# Antibody recognition of a helical surface on a Gordonia protein

The surface this antibody Fv covers is mostly helical, with aspartates and glutamates set among small nonpolar side chains and a few aromatic rings. It belongs to a TY-Chap C-terminal domain-containing protein from Gordonia. All structures and binding effects described here are inferred by computation, not observed in experiments.

Target sequence: MRHTQHADGAMNHLTTGRPTRADDAGLHDAPTGAARAISWFRTELEQLATLDAEAIARVLDSSRTDHAAMLSVIADCLDEAYEFDAEADEASIRGDDEHAQFCRQESAAWRATVTVLRIADTRLRGDPSSTRHIA

Starting Fv: VH: QVQLVQSGAEVKKPGASVKVSCKASGYSFTFHHMHWVRQAPGQGLEWMGRINMIIRLIKYAPRLQDRVTMTRDTSTSTVYMELSSLRSEDTAVYYCARDDDERAIAYWGQGTTVTVSS VL: DVVMTQSPLSLPVTLGQPASISCKSSQSLLHRDGNTKLHWFQQRPGQSPRRLIYKVSNRSSGVPDRFSGSGSGTDFTLKISRVEAEDVGVYYCMQDRRLPDTFGQGTRLEIK

Predicted starting complex, target first:
């Protein structure tokens, strides 16, 4: 056993483009910018099928309040991608192209997760004025 | 100062389970990884697994993955390691250990002796 | 799994003399982040392990400067420049470059 978190769902998400904001929100009850941003990042992370729902909620809470914790989670997600990269290289050397391709797709999903987390960290915390006004 | 305080010694029969606790203090519980490492009498160290303190990303040693479960309780700053289907070769001192900002194991609990005998 | 091999396994040393412990890994411990993921631990009799060196050559806080680490790739060395009575114990190298984390077998240091 080496990889317990992944199913084929992550690959489907990586091939689809999505808008950076919802265009169909109701005009008279639109949520605050911070609440809309958090909902958007949650949806993006859920579609990547790397972190589970509880982990996503905790990570987004950390992005609002604890930058050091967010950086630690980003490092952990990168380590996942690096482990898949190493396994892909080993599989390629032994000629197991199907396994190599699977590992590259998993690595790509973890790297996409890192990208979303970095954007969330910047948007939910990066400007001190915006971070202090979210609550 | 970082402190890791483990639960007391246990004596178990083959086939039972054991759950060892490790209570953390002196730092933010959710910031660092917690590892479990065991040492059979007169033997070396064996890494059992680790639990990510921020997200539920747990890695187990493949040799033990079918029998070991690691959990945490953030409200009490405590991590747990449960080993099931115990055998005599599971007799060991079990350590919890925390990494530091260099992301390497740095601090160790006092150890918990688990004895498996009929 | 990355196999970590220490030598010697038993190391009797005269007080005040230098000691050297070798650790070899079955794979390079150089990580993509630029760090070499090799660490050294000391376990005194009856005590928990204590980290001495992290990432090949960095001494942990409170570790005397008579301890030093060196090496690269797959070959690493822990040196004690002048052995003291308190240095008695077992020394382990450990890698966390690739899961699962693995330790060397240990080197038992004794005073002659």
């Amino acid at each position: 056993m080496r990889h317990t978190q992944h199913a084929d769902g992550a690959m489907n998400h990586l091939t689809t483009g999505r808008p950076t904001r919802a265009d169909d929100a109701g005009l008279h009850d639109a949520p605050t910018g911070a609440a809309r941003a958090i909902s958007w990042f949650r949806t993006e992370l859920e579609q990547l099928a790397t972190l589970d729902a509880e982990a996503i909620a905790r990570v987004l809470d950390s992005s609002r309040t604890d930058h050091a914790a967010m950086l630690s989670v980003i490092a952990d997600c990168l380590d996942e991608a690096y482990e898949f990269d190493a396994e892909a290289d080993e599989a390629s050397i032994r000629g197991d192209d199907e396994h190599a391709q699977f590992c590259r797709q998993e690595s790509a999903a973890w790297r996409a997760t890192v990208t979303v987390l970095r954007i969330a960290d910047t948007r939910l915390r990066g400007d001190p004025s915006s971070t202090r006004h979210i609550a | 100062q970082v402190q890791l305080v483990q639960s007391g010694a246990e004596v178990k029969k083959p086939g039972a389970s054991v759950k060892v606790s490790c209570k953390a203090s002196g730092y933010s519980f959710t910031f660092h990884h917690m590892h479990w490492v065991r040492q059979a009498p007169g033997q070396g160290l064996e890494w059992m697994g680790r639990i990510n303190m921020i997200i539920r990303l747990i890695k187990y040693a493949p040799r033990l993955q079918d029998r070991v479960t690691m959990t945490r309780d953030t409200s009490t700053s405590t991590v747990y390691m449960e080993l099931s289907s115990l055998r005599s070769e599971d007799t060991a001192v079990y350590y919890c250990a925390r990494d530091d900002d260099e992301r390497a194991i740095a601090y160790w609990g006092q150890g918990t002796t688990v004895t498996v005998s009929s | 799994d990355v196999v970590m091999t220490q030598s010697p396994l038993s190391l009797p040393v005269t007080l005040g003399q230098p000691a050297s412990i070798s650790c070899k890994s079955s794979q390079s411990l150089l990580h993509r982040d630029g760090n070499t993921k090799l660490h050294w631990f000391q376990q005194r009799p009856g005590q928990s392990p204590r980290r001495l060196i992290y990432k090949v050559s960095n001494r942990s806080s409170g570790v005397p400067d008579r301890f030093s680490g060196s090496g690269s790739g797959t070959d690493f060395t822990l040196k004690i420049s002048r052995v003291e009575a308190e240095d008695v114990g077992v020394y382990y190298c450990m890698q966390d470059r690739r899961l699962p984390d693995t330790f060397g077998q240990g080197t038992r240091l004794e005073i002659k």

Binder residues carry H: for the heavy chain or L: for the light chain, and target residues have no prefix. Numbering is sequential along each chain. Each trial is compared with the template, the best design up to that point.

## Arginines in CDR-H2, CDR-L3 and CDR-H3

Trial 1 changes R to I at position H:56, where the CDR-H2 arginine forms a salt bridge with target D52. The variant ranks worse than the template. It has no reliable modelled pose, though the loss of a positive charge beside an acidic surface is a plausible cause.

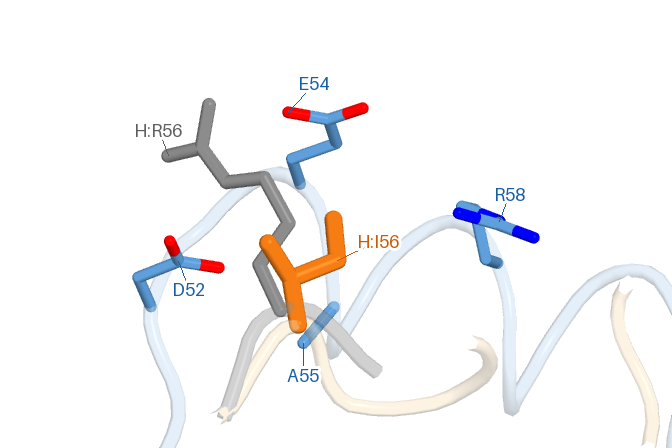
R to I at position H:56, with the old side chain gray, the new one orange, and target D52, E54, A55 and R58 blue. Only one of the repeated predictions is pictured each time, with dashes for its possible hydrogen bonds; the text follows the consensus of the predictions, so the two can differ.

Trial 2 replaces the same partner of D52, this time with R to P at position H:56. This too ranks worse, and its placement is uncertain. Proline may constrain the loop, but it shares a simpler liability with isoleucine: neither carries a charge.

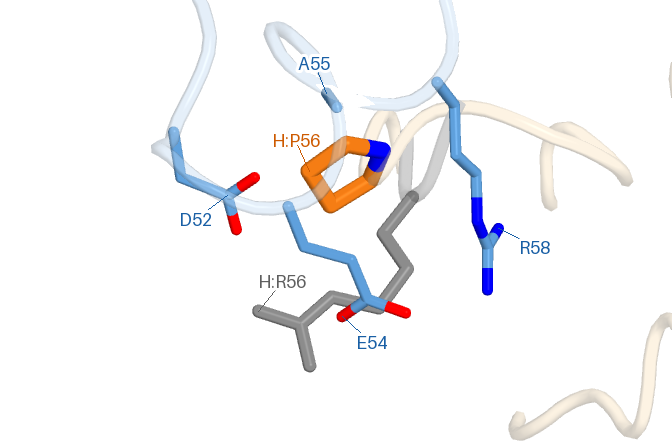
R to P at position H:56, beside target D52, E54, A55 and R58.

In CDR-L3, L:R98 bridges to E83 and E90 and rests against A86. Trial 3, R to Y at position L:98, ranks worse. No dependable pose emerges, but a neutral phenol would be expected to substitute poorly for a cation between two carboxylates.

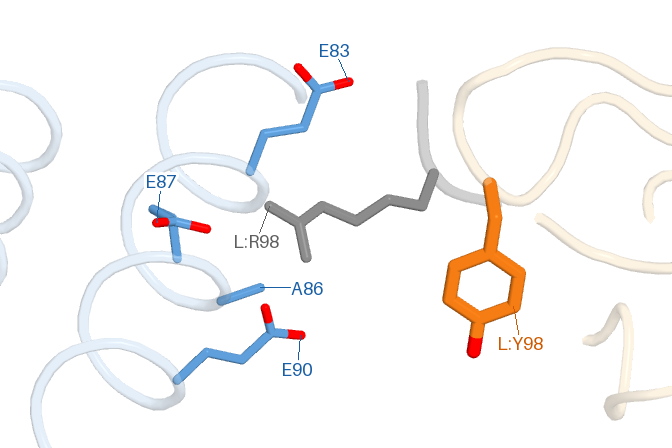
R to Y at position L:98, with target E83, A86, E87 and E90.

Trial 4 combines I to L at position H:54 with R to G at position H:103. The isoleucine only grazes R58, whereas the CDR-H3 arginine lies against A75 and pairs with D76 and D79. The combination ranks worse and yields no trustworthy pose. Removing the salt bridges seems the likelier cause, although this trial cannot separate the mutations.

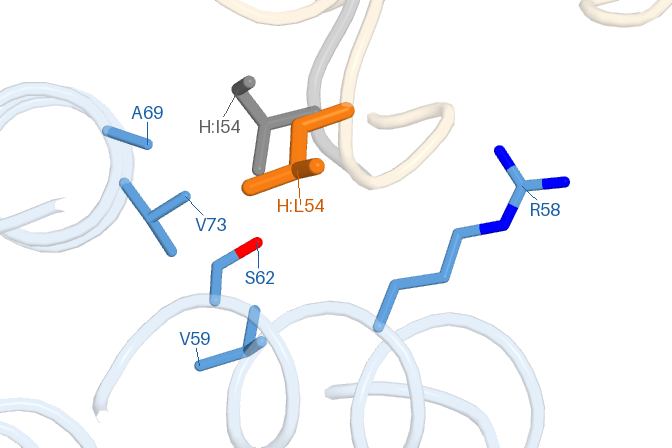
I to L at position H:54, among target R58, V59, S62, A69 and V73.

## Along the helix from D76 to E90

Trial 5 changes H to R at position H:33, replacing a CDR-H1 histidine that hydrogen-bonds to D76. The variant ranks better and becomes the template. The pose shifts, and the arginine forms salt bridges with both D76 and D79. These aspartates lie about one helical turn apart, a spacing that probably suits a long, positively charged side chain.

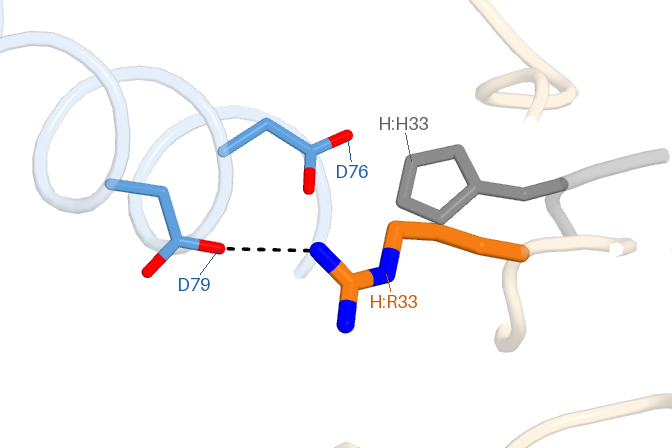
H to R at position H:33, facing target D76 and D79.

Trial 6 makes R to Y at position H:103, the arginine that meets A75, D76 and D79 in the starting complex. The result ranks far worse, with no reliable pose to inspect. Apparently neither an aromatic ring nor the presence of H:R33 makes up for losing this cation.

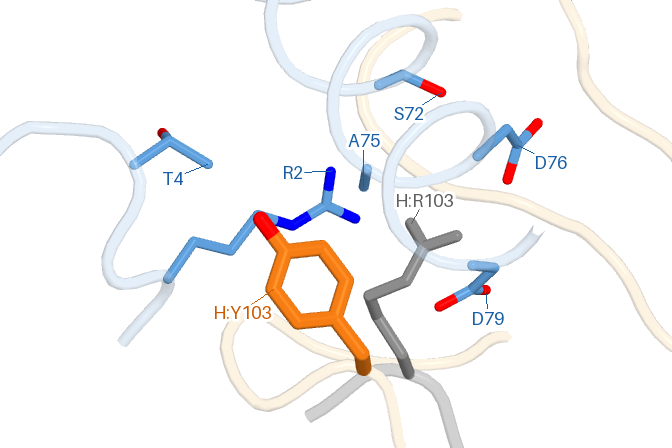
R to Y at position H:103, near target S72, A75, D76 and D79.

In the current template, L:R98 reaches E87 as well as E83 and E90, and still touches A86. Trial 7 introduces R to Q at position L:98 and ranks far worse. The new contacts cannot be assigned with confidence. Glutamine can donate hydrogen bonds but has no charge, which suggests that polarity alone is insufficient for this glutamate cluster.

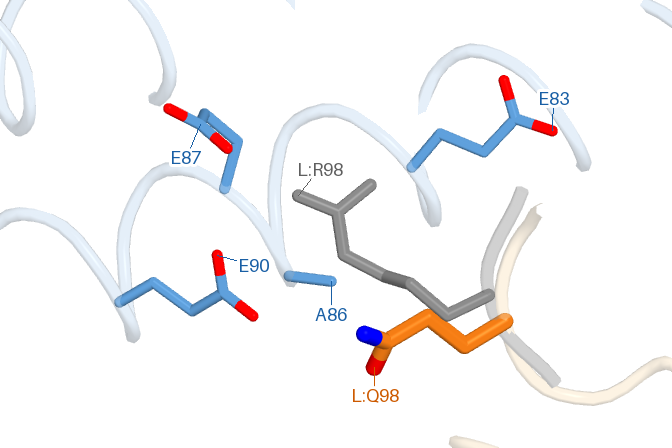
R to Q at position L:98, opposite target E83, A86, E87 and E90.

## Heavy-chain contacts at A68 and E80

Trial 8 changes F to Y at position H:31, where the CDR-H1 phenylalanine leans on A68. This design ranks far better and takes over as the template. The tyrosine hydrogen-bonds to D66, packs against D66, A68 and A69, and has a backbone hydrogen bond with S72. Nearby, H:R33 gains packing against D76. The likely advantage is that the hydroxyl offers a donor to the loop aspartate while the ring covers the small alanines.

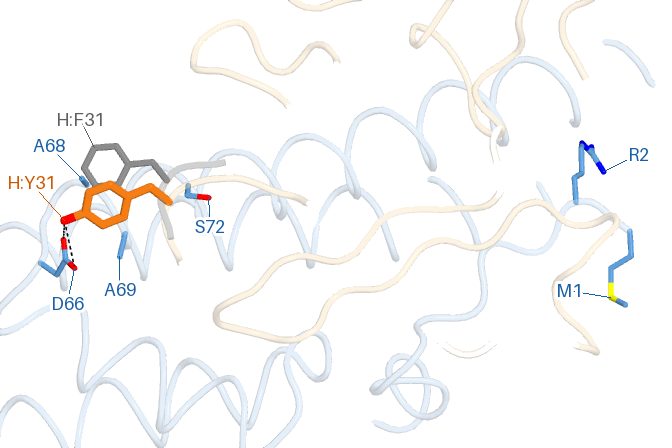
F to Y at position H:31, with target D66, A68, A69 and S72.

Trial 9 makes K to Y at position H:59, where the CDR-H2 lysine forms a salt bridge with E80. The variant ranks far worse. Tyrosine still hydrogen-bonds to E80, but the pose moves: H:R33 loses its salt bridge and packing with D76, and H:L57 also loses its packing there. Trading an ion pair for a neutral hydrogen bond therefore appears to unsettle neighbouring contacts too.

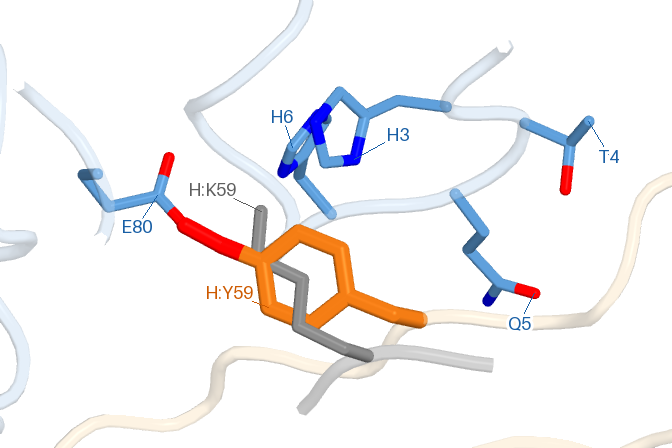
K to Y at position H:59, with target E80 and the N-terminal residues H3 to H6.

## CDR-H2 and the light-chain loops

Trial 10 pairs N to D at position H:52 with R to Y at position L:32. The asparagine touches D76 and hydrogen-bonds to it. The CDR-L1 arginine lies against Y82 and D85, forming salt bridges with D85 and D89. Together the mutations rank better, and both pass into the template.

L:Y32 packs against Y82, D85 and A86, and hydrogen-bonds to D89 and to the backbone of D85 and A86. H:D52, by contrast, puts a negative charge close to D76. Elsewhere, H:L57 gains contact with W110, while H:R33 gives up its packing and salt bridge with D76. The tyrosine's fit may outweigh an electrostatic cost at H:52, but neither mutation is tested alone, so the credit belongs to the pair.

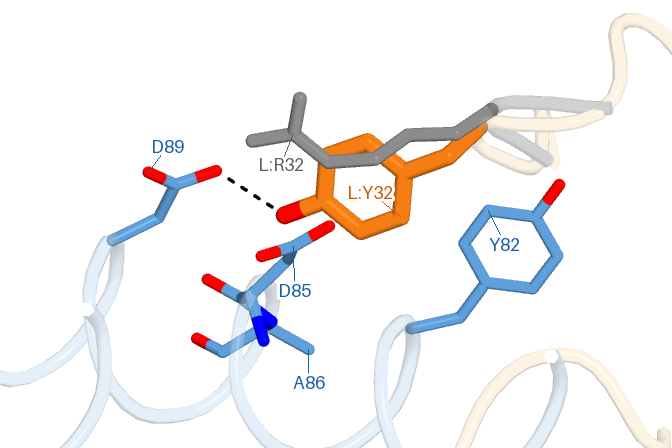
R to Y at position L:32, against target Y82, D85, A86 and D89.

Trial 11 changes R to K at position L:98. Here the arginine pairs with E83, E87 and E90 and packs against A86 and E87. Lysine ranks worse. It keeps a salt bridge only with E90, against which it also packs, and the neighbouring L:L99 loses its backbone hydrogen bond to E83. Taken with the tyrosine and glutamine variants, this suggests that the site needs both positive charge and the breadth of a guanidinium group.

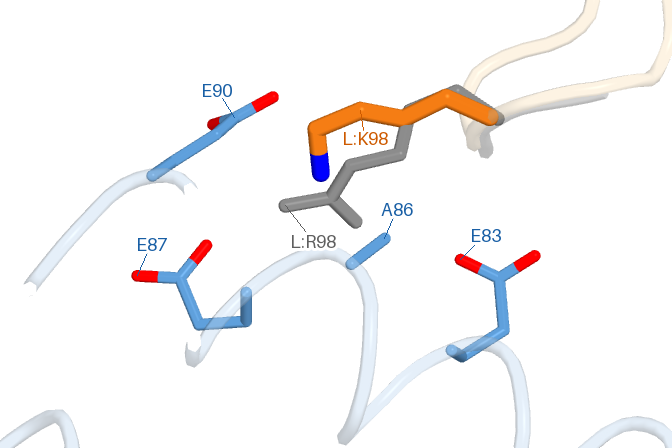
R to K at position L:98, alongside target E83, A86, E87 and E90.

Trial 12 makes I to L at position H:54 on its own, with the isoleucine now resting on A69 and V73. The ranking is essentially unchanged, and the template keeps isoleucine. Leucine retains V73, loses A69 and adds a backbone hydrogen bond with R58, apparently an even exchange. This points toward the glycine as the liability in trial 4, although the templates differ.

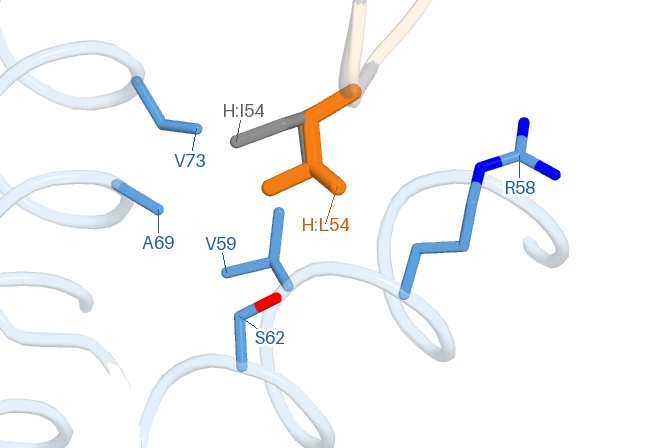
I to L at position H:54, shown with target R58, V59, S62, A69 and V73.

## Charge pairs across the interface

Trial 13 joins R to G at position H:103 with R to K at position L:98. The heavy-chain arginine packs against A75 and D76 and bridges to D76 and D79, while the light-chain arginine engages E83, E87 and E90. The double variant ranks far worse.

Glycine makes no stable contact with the target, lysine again holds only E90, and L:L99 loses its backbone hydrogen bond to E83. New salt bridges to E83 from H:R50 and H:K59 evidently do not compensate. Because the lysine alone costs less on the same template, the additional drop probably reflects the loss of H:R103.

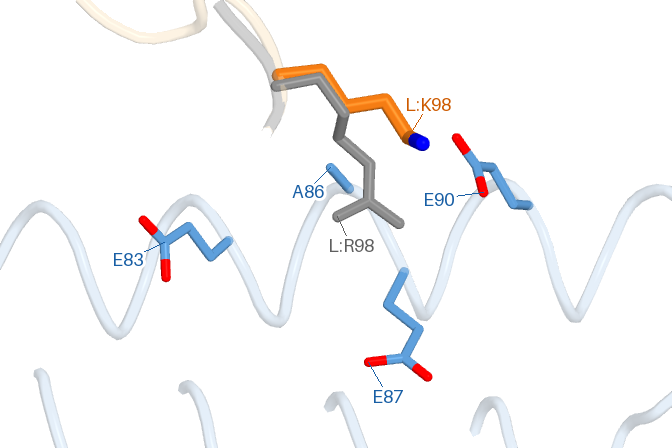
R to K at position L:98, near target E83, A86, E87 and E90.

Trial 14 changes R to D at position H:33, where the arginine now has a salt bridge with D79. The charge reversal ranks worse. That bridge disappears, and the aspartate sits near the like charge of D76. Together with the preference for arginine over histidine, this implies that the position favors a cation.

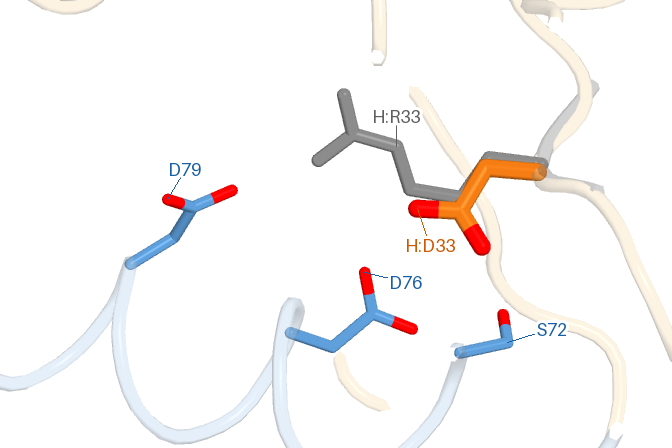
R to D at position H:33, beside target S72, D76 and D79.

Trial 15 introduces R to K at position H:56, whose arginine now pairs with E54 and lies close to the positively charged R58. The two designs rank about level, so the template stays as it is. Lysine only brushes E54, and direct contacts do not explain why it serves equally well. Since isoleucine and proline rank worse on the starting template, a positive charge in this region may matter more than any particular salt bridge.

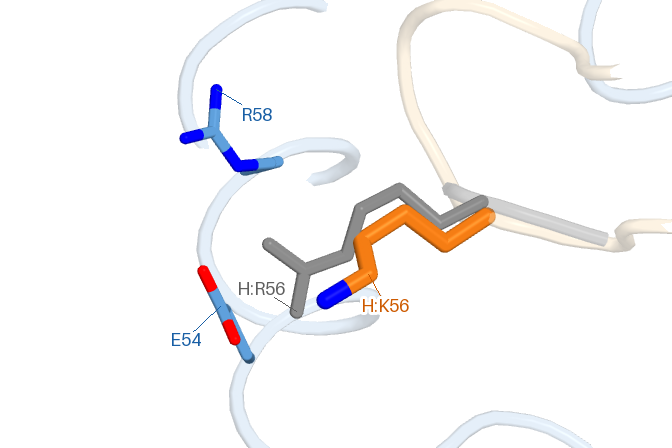
R to K at position H:56, with target E54 and R58.

## What this surface asks of a binder

The best design is the template established in trial 10. It carries F to Y at position H:31, H to R at position H:33, N to D at position H:52 and R to Y at position L:32. It ranks far better than the starting Fv, and its interface is predicted with confidence.

Final Fv: VH: QVQLVQSGAEVKKPGASVKVSCKASGYSFTYHRMHWVRQAPGQGLEWMGRIDMIIRLIKYAPRLQDRVTMTRDTSTSTVYMELSSLRSEDTAVYYCARDDDERAIAYWGQGTTVTVSS VL: DVVMTQSPLSLPVTLGQPASISCKSSQSLLHYDGNTKLHWFQQRPGQSPRRLIYKVSNRSSGVPDRFSGSGSGTDFTLKISRVEAEDVGVYYCMQDRRLPDTFGQGTRLEIK

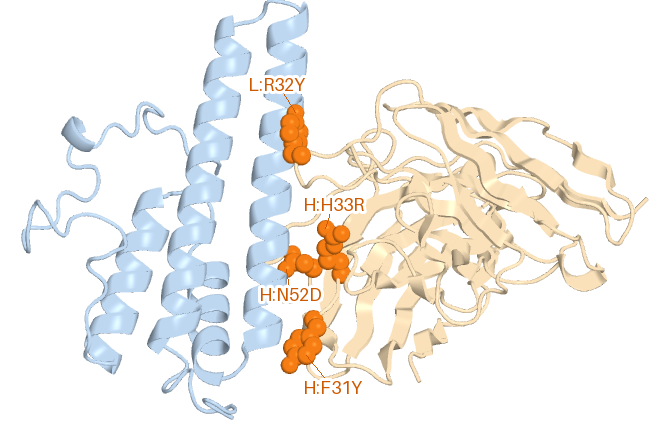
The whole final complex, with the target pale blue, the binder pale orange, and side chains that differ from the start as orange spheres.

The predictions favor a row of positive side chains along the acidic helix: arginines at H:33 and H:103 facing the D76 and D79 patch, lysine at H:59 against E80, and arginine at L:98 spanning E83, E87 and E90. Lysine is an adequate substitute for arginine at H:56, but not at L:98.

On either side of this row, they favor rings that can also hydrogen-bond. Tyrosine at H:31 suits D66 and the nearby alanines, and tyrosine at L:32 fits between Y82 and D89, though it is supported only in combination with H:D52. Aliphatic residues supply further packing: isoleucine or leucine at H:54 against V73, H:I55 against L51, A55 and V73, and H:L57 against W110.

For predicted binding, the mutations to avoid are those that remove the positive charge at H:56, H:59, H:103 or L:98, or reverse it at H:33. Even a polar replacement such as tyrosine or glutamine is expected to be a poor substitute for the ion pairs at the centre of this interface.